A tyrosine on a helix, flanked by nonpolar side chains and several acidic ones, marks this site on a plasmid stabilization protein from Eubacteriales.

The target: MIIEYLEAALSDLDNITDYYYITFGIDSAQKIYEQIRETVSRLERFPNSGTPSKDRLLKLLGYKEIYSGRFVIVYRADEGEGKVFINHIADTQTDYPNLFK

The starting minibinder, 81 residues long: SKAKINLELIEKLEKSKDKEEKKEILKEIRKLFRLLLFYGYILKETGKGEDDEEYKLHKQLKEAMRKLDEVVKKANEEVNQ

This is the structural model for those sequences.
Amino acid sequence: MIIEYLEAALSDLDNITDYYYITFGIDSAQKIYEQIRETVSRLERFPNSGTPSKDRLLKLLGYKEIYSGRFVIVYRADEGEGKVFINHIADTQTDYPNLFK
Amino acid sequence: SKAKINLELIEKLEKSKDKEEKKEILKEIRKLFRLLLFYGYILKETGKGEDDEEYKLHKQLKEAMRKLDEVVKKANEEVNQ
């Protein structure tokens, strides 16, 4: 299946990598960027490997979660389109279910 | 040429005393940095080895940006103080 990052997920990734770059430098930012991208890329072959979302509304809407270290990637696989839509990337200590409000 | 742009931005950042100017310079640096990350990941995905010219160039640009790490961190702390 083909990975498609939605605009919100791209913004999340930018914010995460910007924070790491400014705080810890280019090497840290590169590691986090590549780590997240590699985790997401596994969904091309294993789109159903994530856990159904713990949030009832997200679960009902078909969203799943996969983890990359402390970060959670919220996504939905659409077999009809042959795509995996990456909706959000968040720190597990945030209230990521509210990102859908 | 990208290495020269990074050096010019460093000099502007170090010389600037205005918080708003520093914020704008930092935004430009972050744009260049994000392009560098994306390009590096694409190169890694293609499976090119360390001897490839594009891989070597990307590594050199990253090294140039690594020398910026402390300057960027200090400038960010100053604009947030």

That tyrosine is the target's Y21, and the binder faces it with its second and third helices. Each mutant alters the incumbent, the best binder so far. All structures, gains, losses and ties here are computed estimates, not measurements.

## Serine at 33

If the binder carried F to S at position 33, would its binding get stronger? Yes, it is predicted to. On the second helix, F33 touches the target's T17, D18, Y21, I26 and A29, while serine keeps only Y21. However, the binder's L37 and M65 now reach target I26, so the ring may have been crowding the interface. This mutant becomes the incumbent.

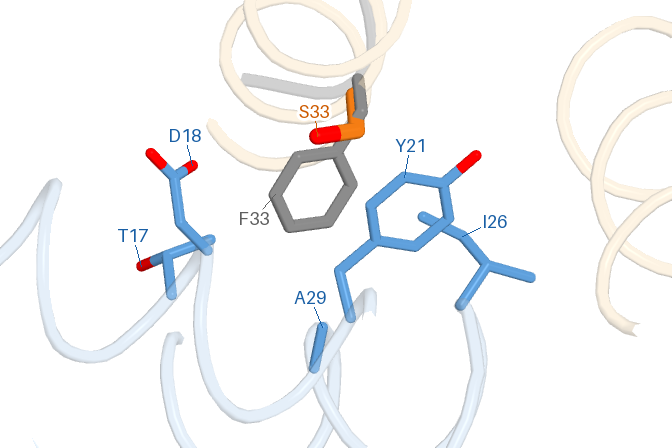
F to S at position 33, with the old side chain gray, the new one orange, and target T17, D18, Y21, I26 and A29 blue. Each close-up shows one of several predicted models, with close polar atoms joined by dashes; the discussion ignores those that don't recur across predictions.

## Methionine at 72

Is V to M at position 72 something I'd regret ordering? Probably; predicted binding gets far worse. V72, on the third helix, rests against target Y21. With methionine, the binder cannot be placed reliably, perhaps because the longer chain does not fit. Valine stays.

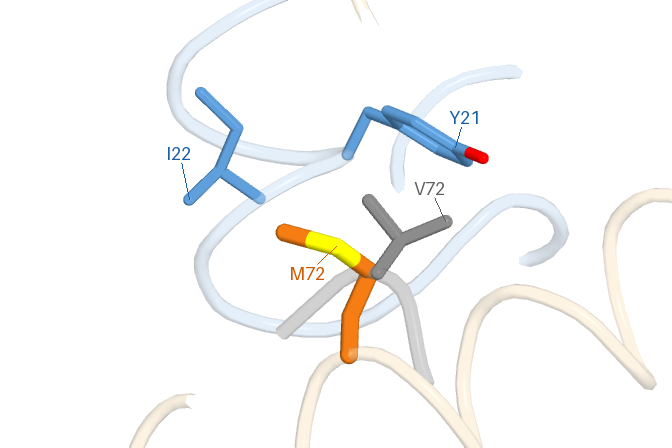
V to M at position 72, beside target Y21 and I22.

## Lysine at 38

Would F to K at position 38 tighten or loosen the grip? Tighten it, by prediction. On the second helix, F38 lies against target R37, whereas lysine forms a salt bridge with target D14 and touches Y33. A polar side chain seems better suited to these charged surroundings. K38 is carried forward.

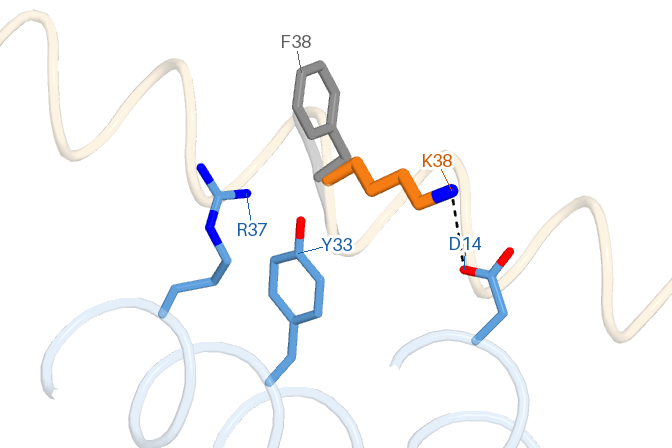
F to K at position 38, with target D14, Y33 and R37.

## Leucine at 33

Is S to L at position 33 bad news for binding? Neither good nor bad, as computed. Leucine, like serine, touches only target Y21. Elsewhere, gains and losses appear to cancel: the binder's K62 gains a salt bridge to target D27, for example, while its L37 leaves target A29. The incumbent keeps serine.

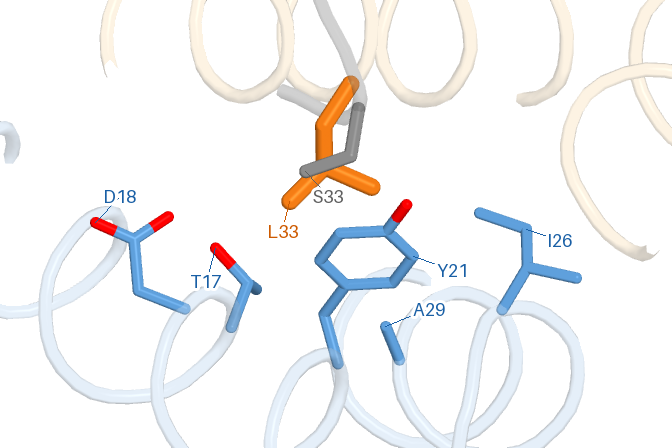
S to L at position 33, with target T17, D18, Y21, I26 and A29.

## Positions 33 and 41

What happens if I introduce S to F at position 33 and Y to K at position 41? Predicted binding drops sharply, and no dependable arrangement emerges. The pair restores the ring disfavored earlier and removes a second-helix tyrosine that lies against the target's Y33, E34 and R37. Either could hurt, and neither is kept.

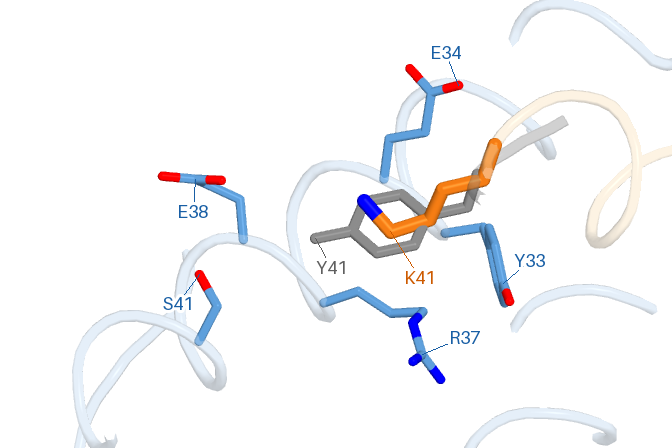
Y to K at position 41, near target Y33, E34 and R37.

## Positions 41 and 66

Do Y to E at position 41 and R to K at position 66 make the binder less effective? Yes, weaker binding is expected. E41 still touches target Y33 and R37, but brings a negative charge close to target E34. On the third helix, K66 preserves arginine's salt bridge to target D27. Repulsion is a plausible cause, though it is not isolated, and the incumbent stands.

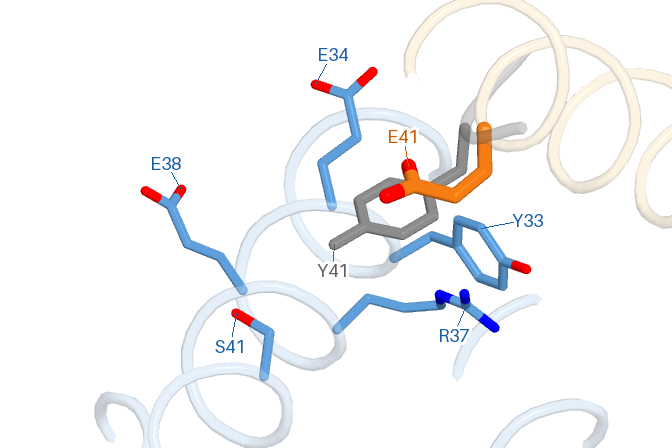
Y to E at position 41, near target Y33, E34, R37 and E38.

## Valine at 69

If the binder carried D to V at position 69, would it bind more strongly? No, modelled binding weakens instead. D69, on the third helix, touches target G25 and hydrogen bonds to the backbone of I26. Valine touches target Y21 and G25, but its side chain cannot make that bond, which likely explains the loss. Aspartate stays.

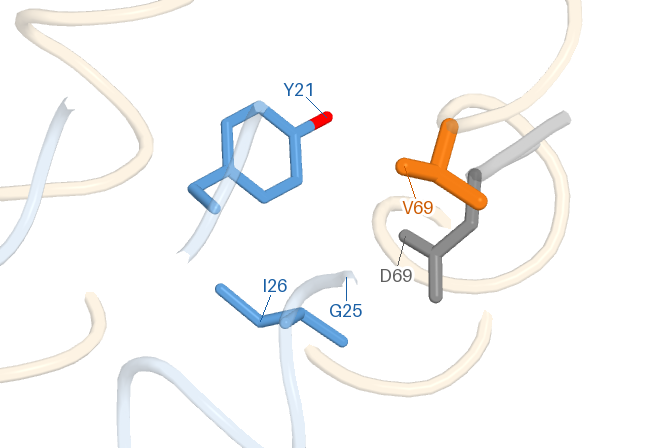
D to V at position 69, with target Y21, G25 and I26.

## Positions 34 and 76

Would I regret ordering R to V at position 34 with N to E at position 76? Probably; computed binding is much worse. In the incumbent, second-helix R34 forms a salt bridge with target D18, and third-helix N76 touches target I22. Valine cannot pair with an acid, but the mutant yields no trustworthy structure, and the blame cannot be divided. Both mutations are dropped.

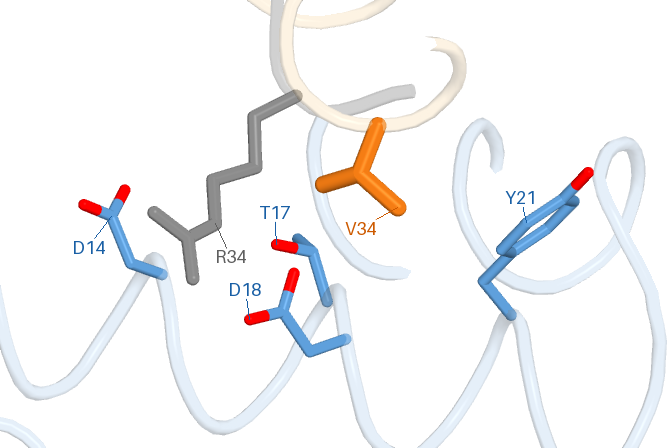
R to V at position 34, with target D14, T17, D18 and Y21.

## Positions 33 and 68

Would S to L at position 33 with L to T at position 68 tighten or loosen the grip? The prediction is a tighter grip. L33 keeps serine's contact with target Y21 and was neutral alone, which points to T68, at least in this pairing. On the third helix, L68 has no steady target contact and threonine only grazes Y21, so the contacts leave the gain unexplained. Both mutations join the incumbent.

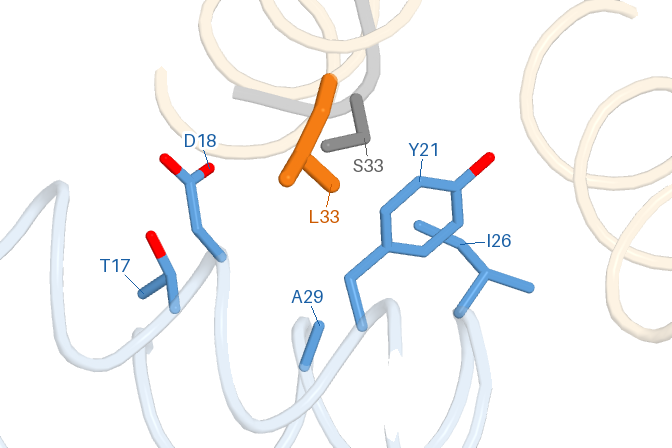
S to L at position 33, beside target T17, D18, Y21, I26 and A29.

## Positions 29 and 44

Are I to S at position 29 and K to H at position 44 bad news? Yes, predicted binding falls. Both sit on the second helix. S29 trades nonpolar packing against target Y21 for a hydrogen bond, and H44 loses lysine's salt bridge to target E34. Either may be costly, and the incumbent is unchanged.

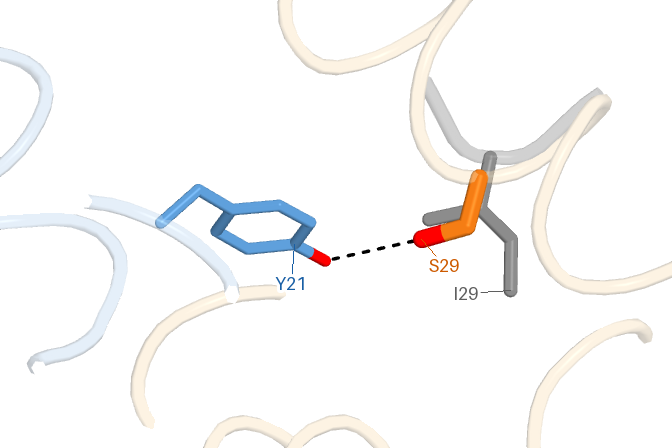
I to S at position 29, beside target Y21.

## Positions 66 and 69

What happens if I introduce R to K at position 66 and D to W at position 69? Binding is predicted to increase. K66 retains arginine's contacts with target I26 and D27. W69 gives up the hydrogen bond to target I26, but bonds to the backbone of Y21 and I22 and spreads across those two, F24 and G25. That broader contact plausibly helps, although neither mutation is tested alone. Both are carried forward.

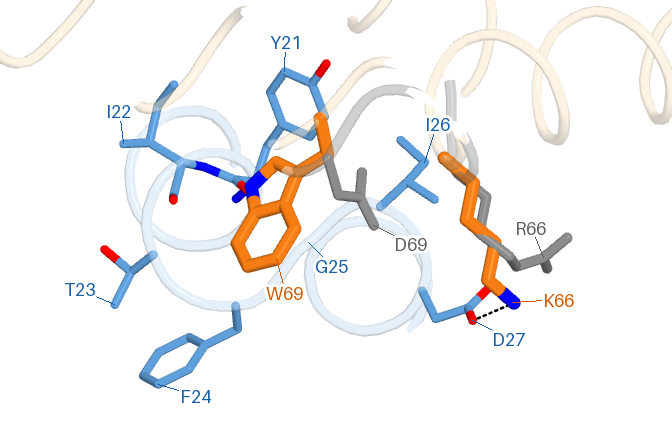
D to W at position 69 and R to K at position 66, with target Y21 through D27.

## Glutamine at 38

Does K to Q at position 38 make the binder less effective? No, it is modelled as about equally effective. In this incumbent, K38 no longer pairs with target D14 and merely brushes Y33, as does glutamine. The positive charge therefore seems dispensable here. Lysine remains.

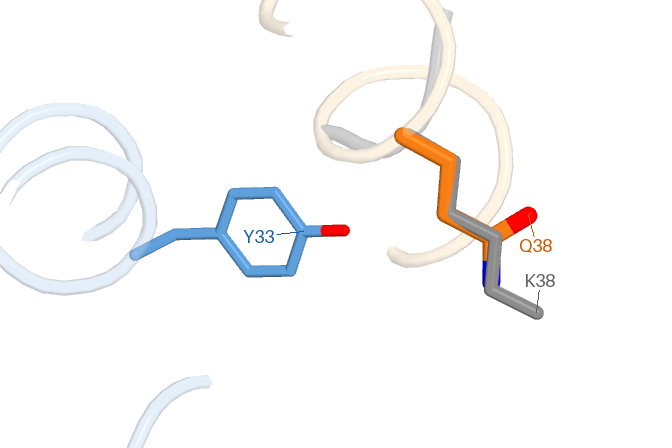
K to Q at position 38, beside target Y33.

## Positions 37 and 69

If the binder carried L to F at position 37 and W to E at position 69, would binding strengthen? No, it is predicted to weaken greatly. On the second helix, F37 adds target I26 and A29 to leucine's contacts with T17, Q30 and Y33. E69 bonds to the backbone of target I26 but loses I22 and F24, and the binder's R34 loses its bridge to target D18. Crowding and the missing tryptophan may both contribute. Neither mutation is kept.

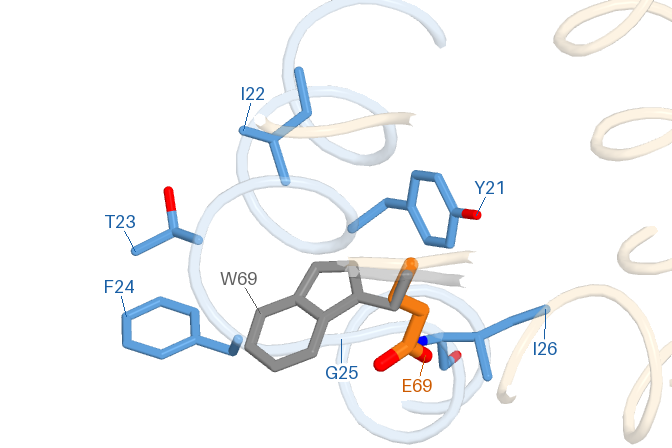
W to E at position 69, with target Y21 through I26.

## Positions 33 and 41 again

Would I regret ordering L to F at position 33 with Y to E at position 41? Probably; expected binding is far worse. F33 reaches beyond target Y21 to T17, I26 and A29. E41 replaces tyrosine's broad packing with a hydrogen bond to target Y33 and a salt bridge to R37. These favorable-looking contacts do not explain the drop, though both residues appeared in weaker designs earlier. The incumbent holds.

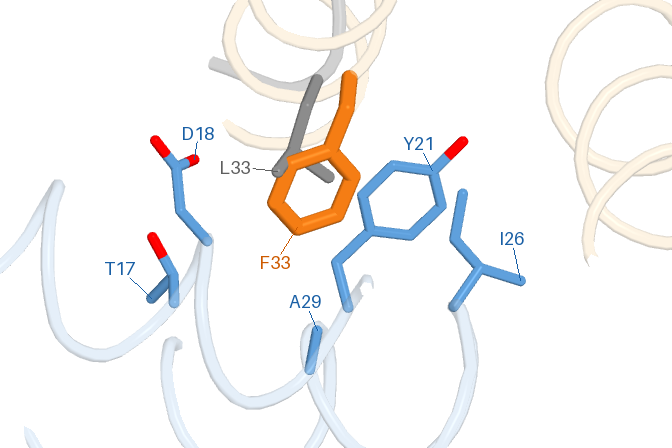
L to F at position 33, with target T17, D18, Y21, I26 and A29.

## Positions 34 and 73

Would R to L at position 34 with K to T at position 73 tighten or loosen the grip? Loosen it considerably, as modelled. L34 still touches target D14 but forfeits salt bridges to D14 and D18. On the third helix, T73 settles against target I22, which lysine only skimmed. The lost bridges are the likelier cause, though unproven, and the mutant is set aside.

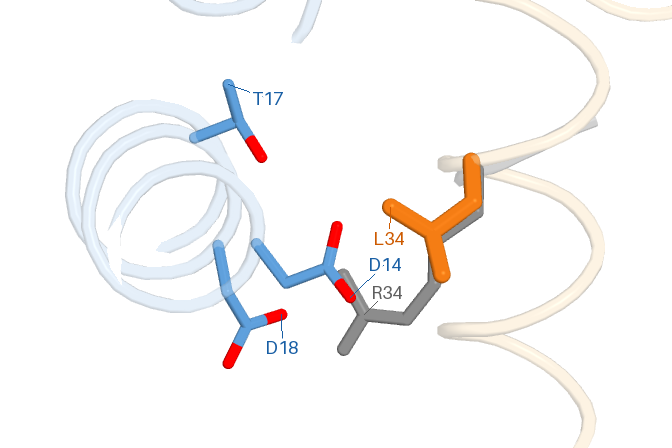
R to L at position 34, with target D14, T17 and D18.

## Positions 34 and 69

Are R to Y at position 34 and W to L at position 69 bad news? Yes, predicted binding is far weaker, with no reliable placement on the target. Tyrosine lacks arginine's charge for target D14 and D18, and leucine's side chain cannot bond to the target backbone, so two anchors are probably lost together. The incumbent stays.

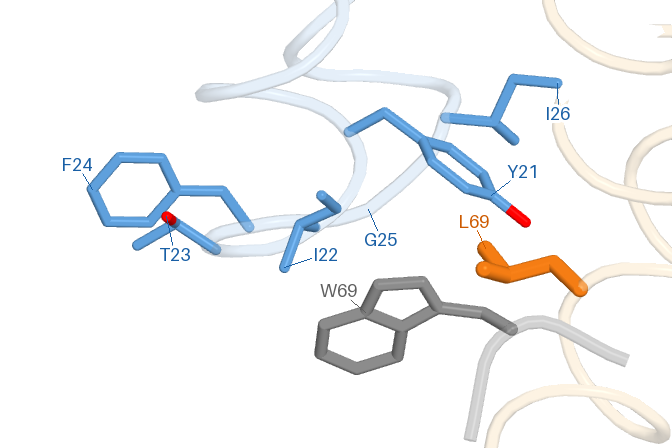
W to L at position 69, with target Y21 through I26.

## What does this target want?

The best design is the mutant that introduced K66 and W69, and it also carries L33, K38 and T68. It is predicted to bind far better than the start, through a confidently modelled interface.

Its sequence: SKAKINLELIEKLEKSKDKEEKKEILKEIRKLLRLLLKYGYILKETGKGEDDEEYKLHKQLKEAMKKTWEVVKKANEEVNQ

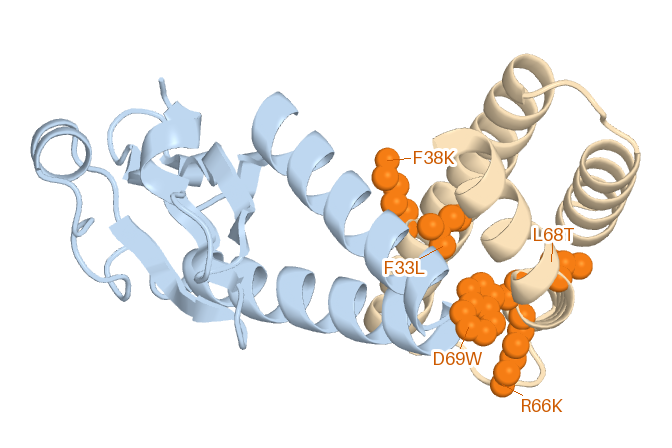
The whole final complex, with the target pale blue, the binder pale orange, and side chains that differ from the start as orange spheres.

The predictions favor surrounding target Y21 with nonpolar side chains, here the binder's L33, M65, W69 and V72, with W69 also hydrogen bonding to the target backbone. They favor positive charges opposite the target's acids: binder R34 for D14 and D18, R30 for D18, K62 and K66 for D27, and K44 for E34. The binder's L37 and aromatic Y41 cover target Y33. Away from the main contacts, polar residues suit binder positions 38 and 68.

On the binder, the predictions argue against phenylalanine at 33 or 38, methionine at 72 and valine at 69. Every mutant replacing R34 or Y41 also fares worse, as do those with F37 or with S29 and H44, although all of these are paired mutations. More contacts alone do not ensure better predicted binding.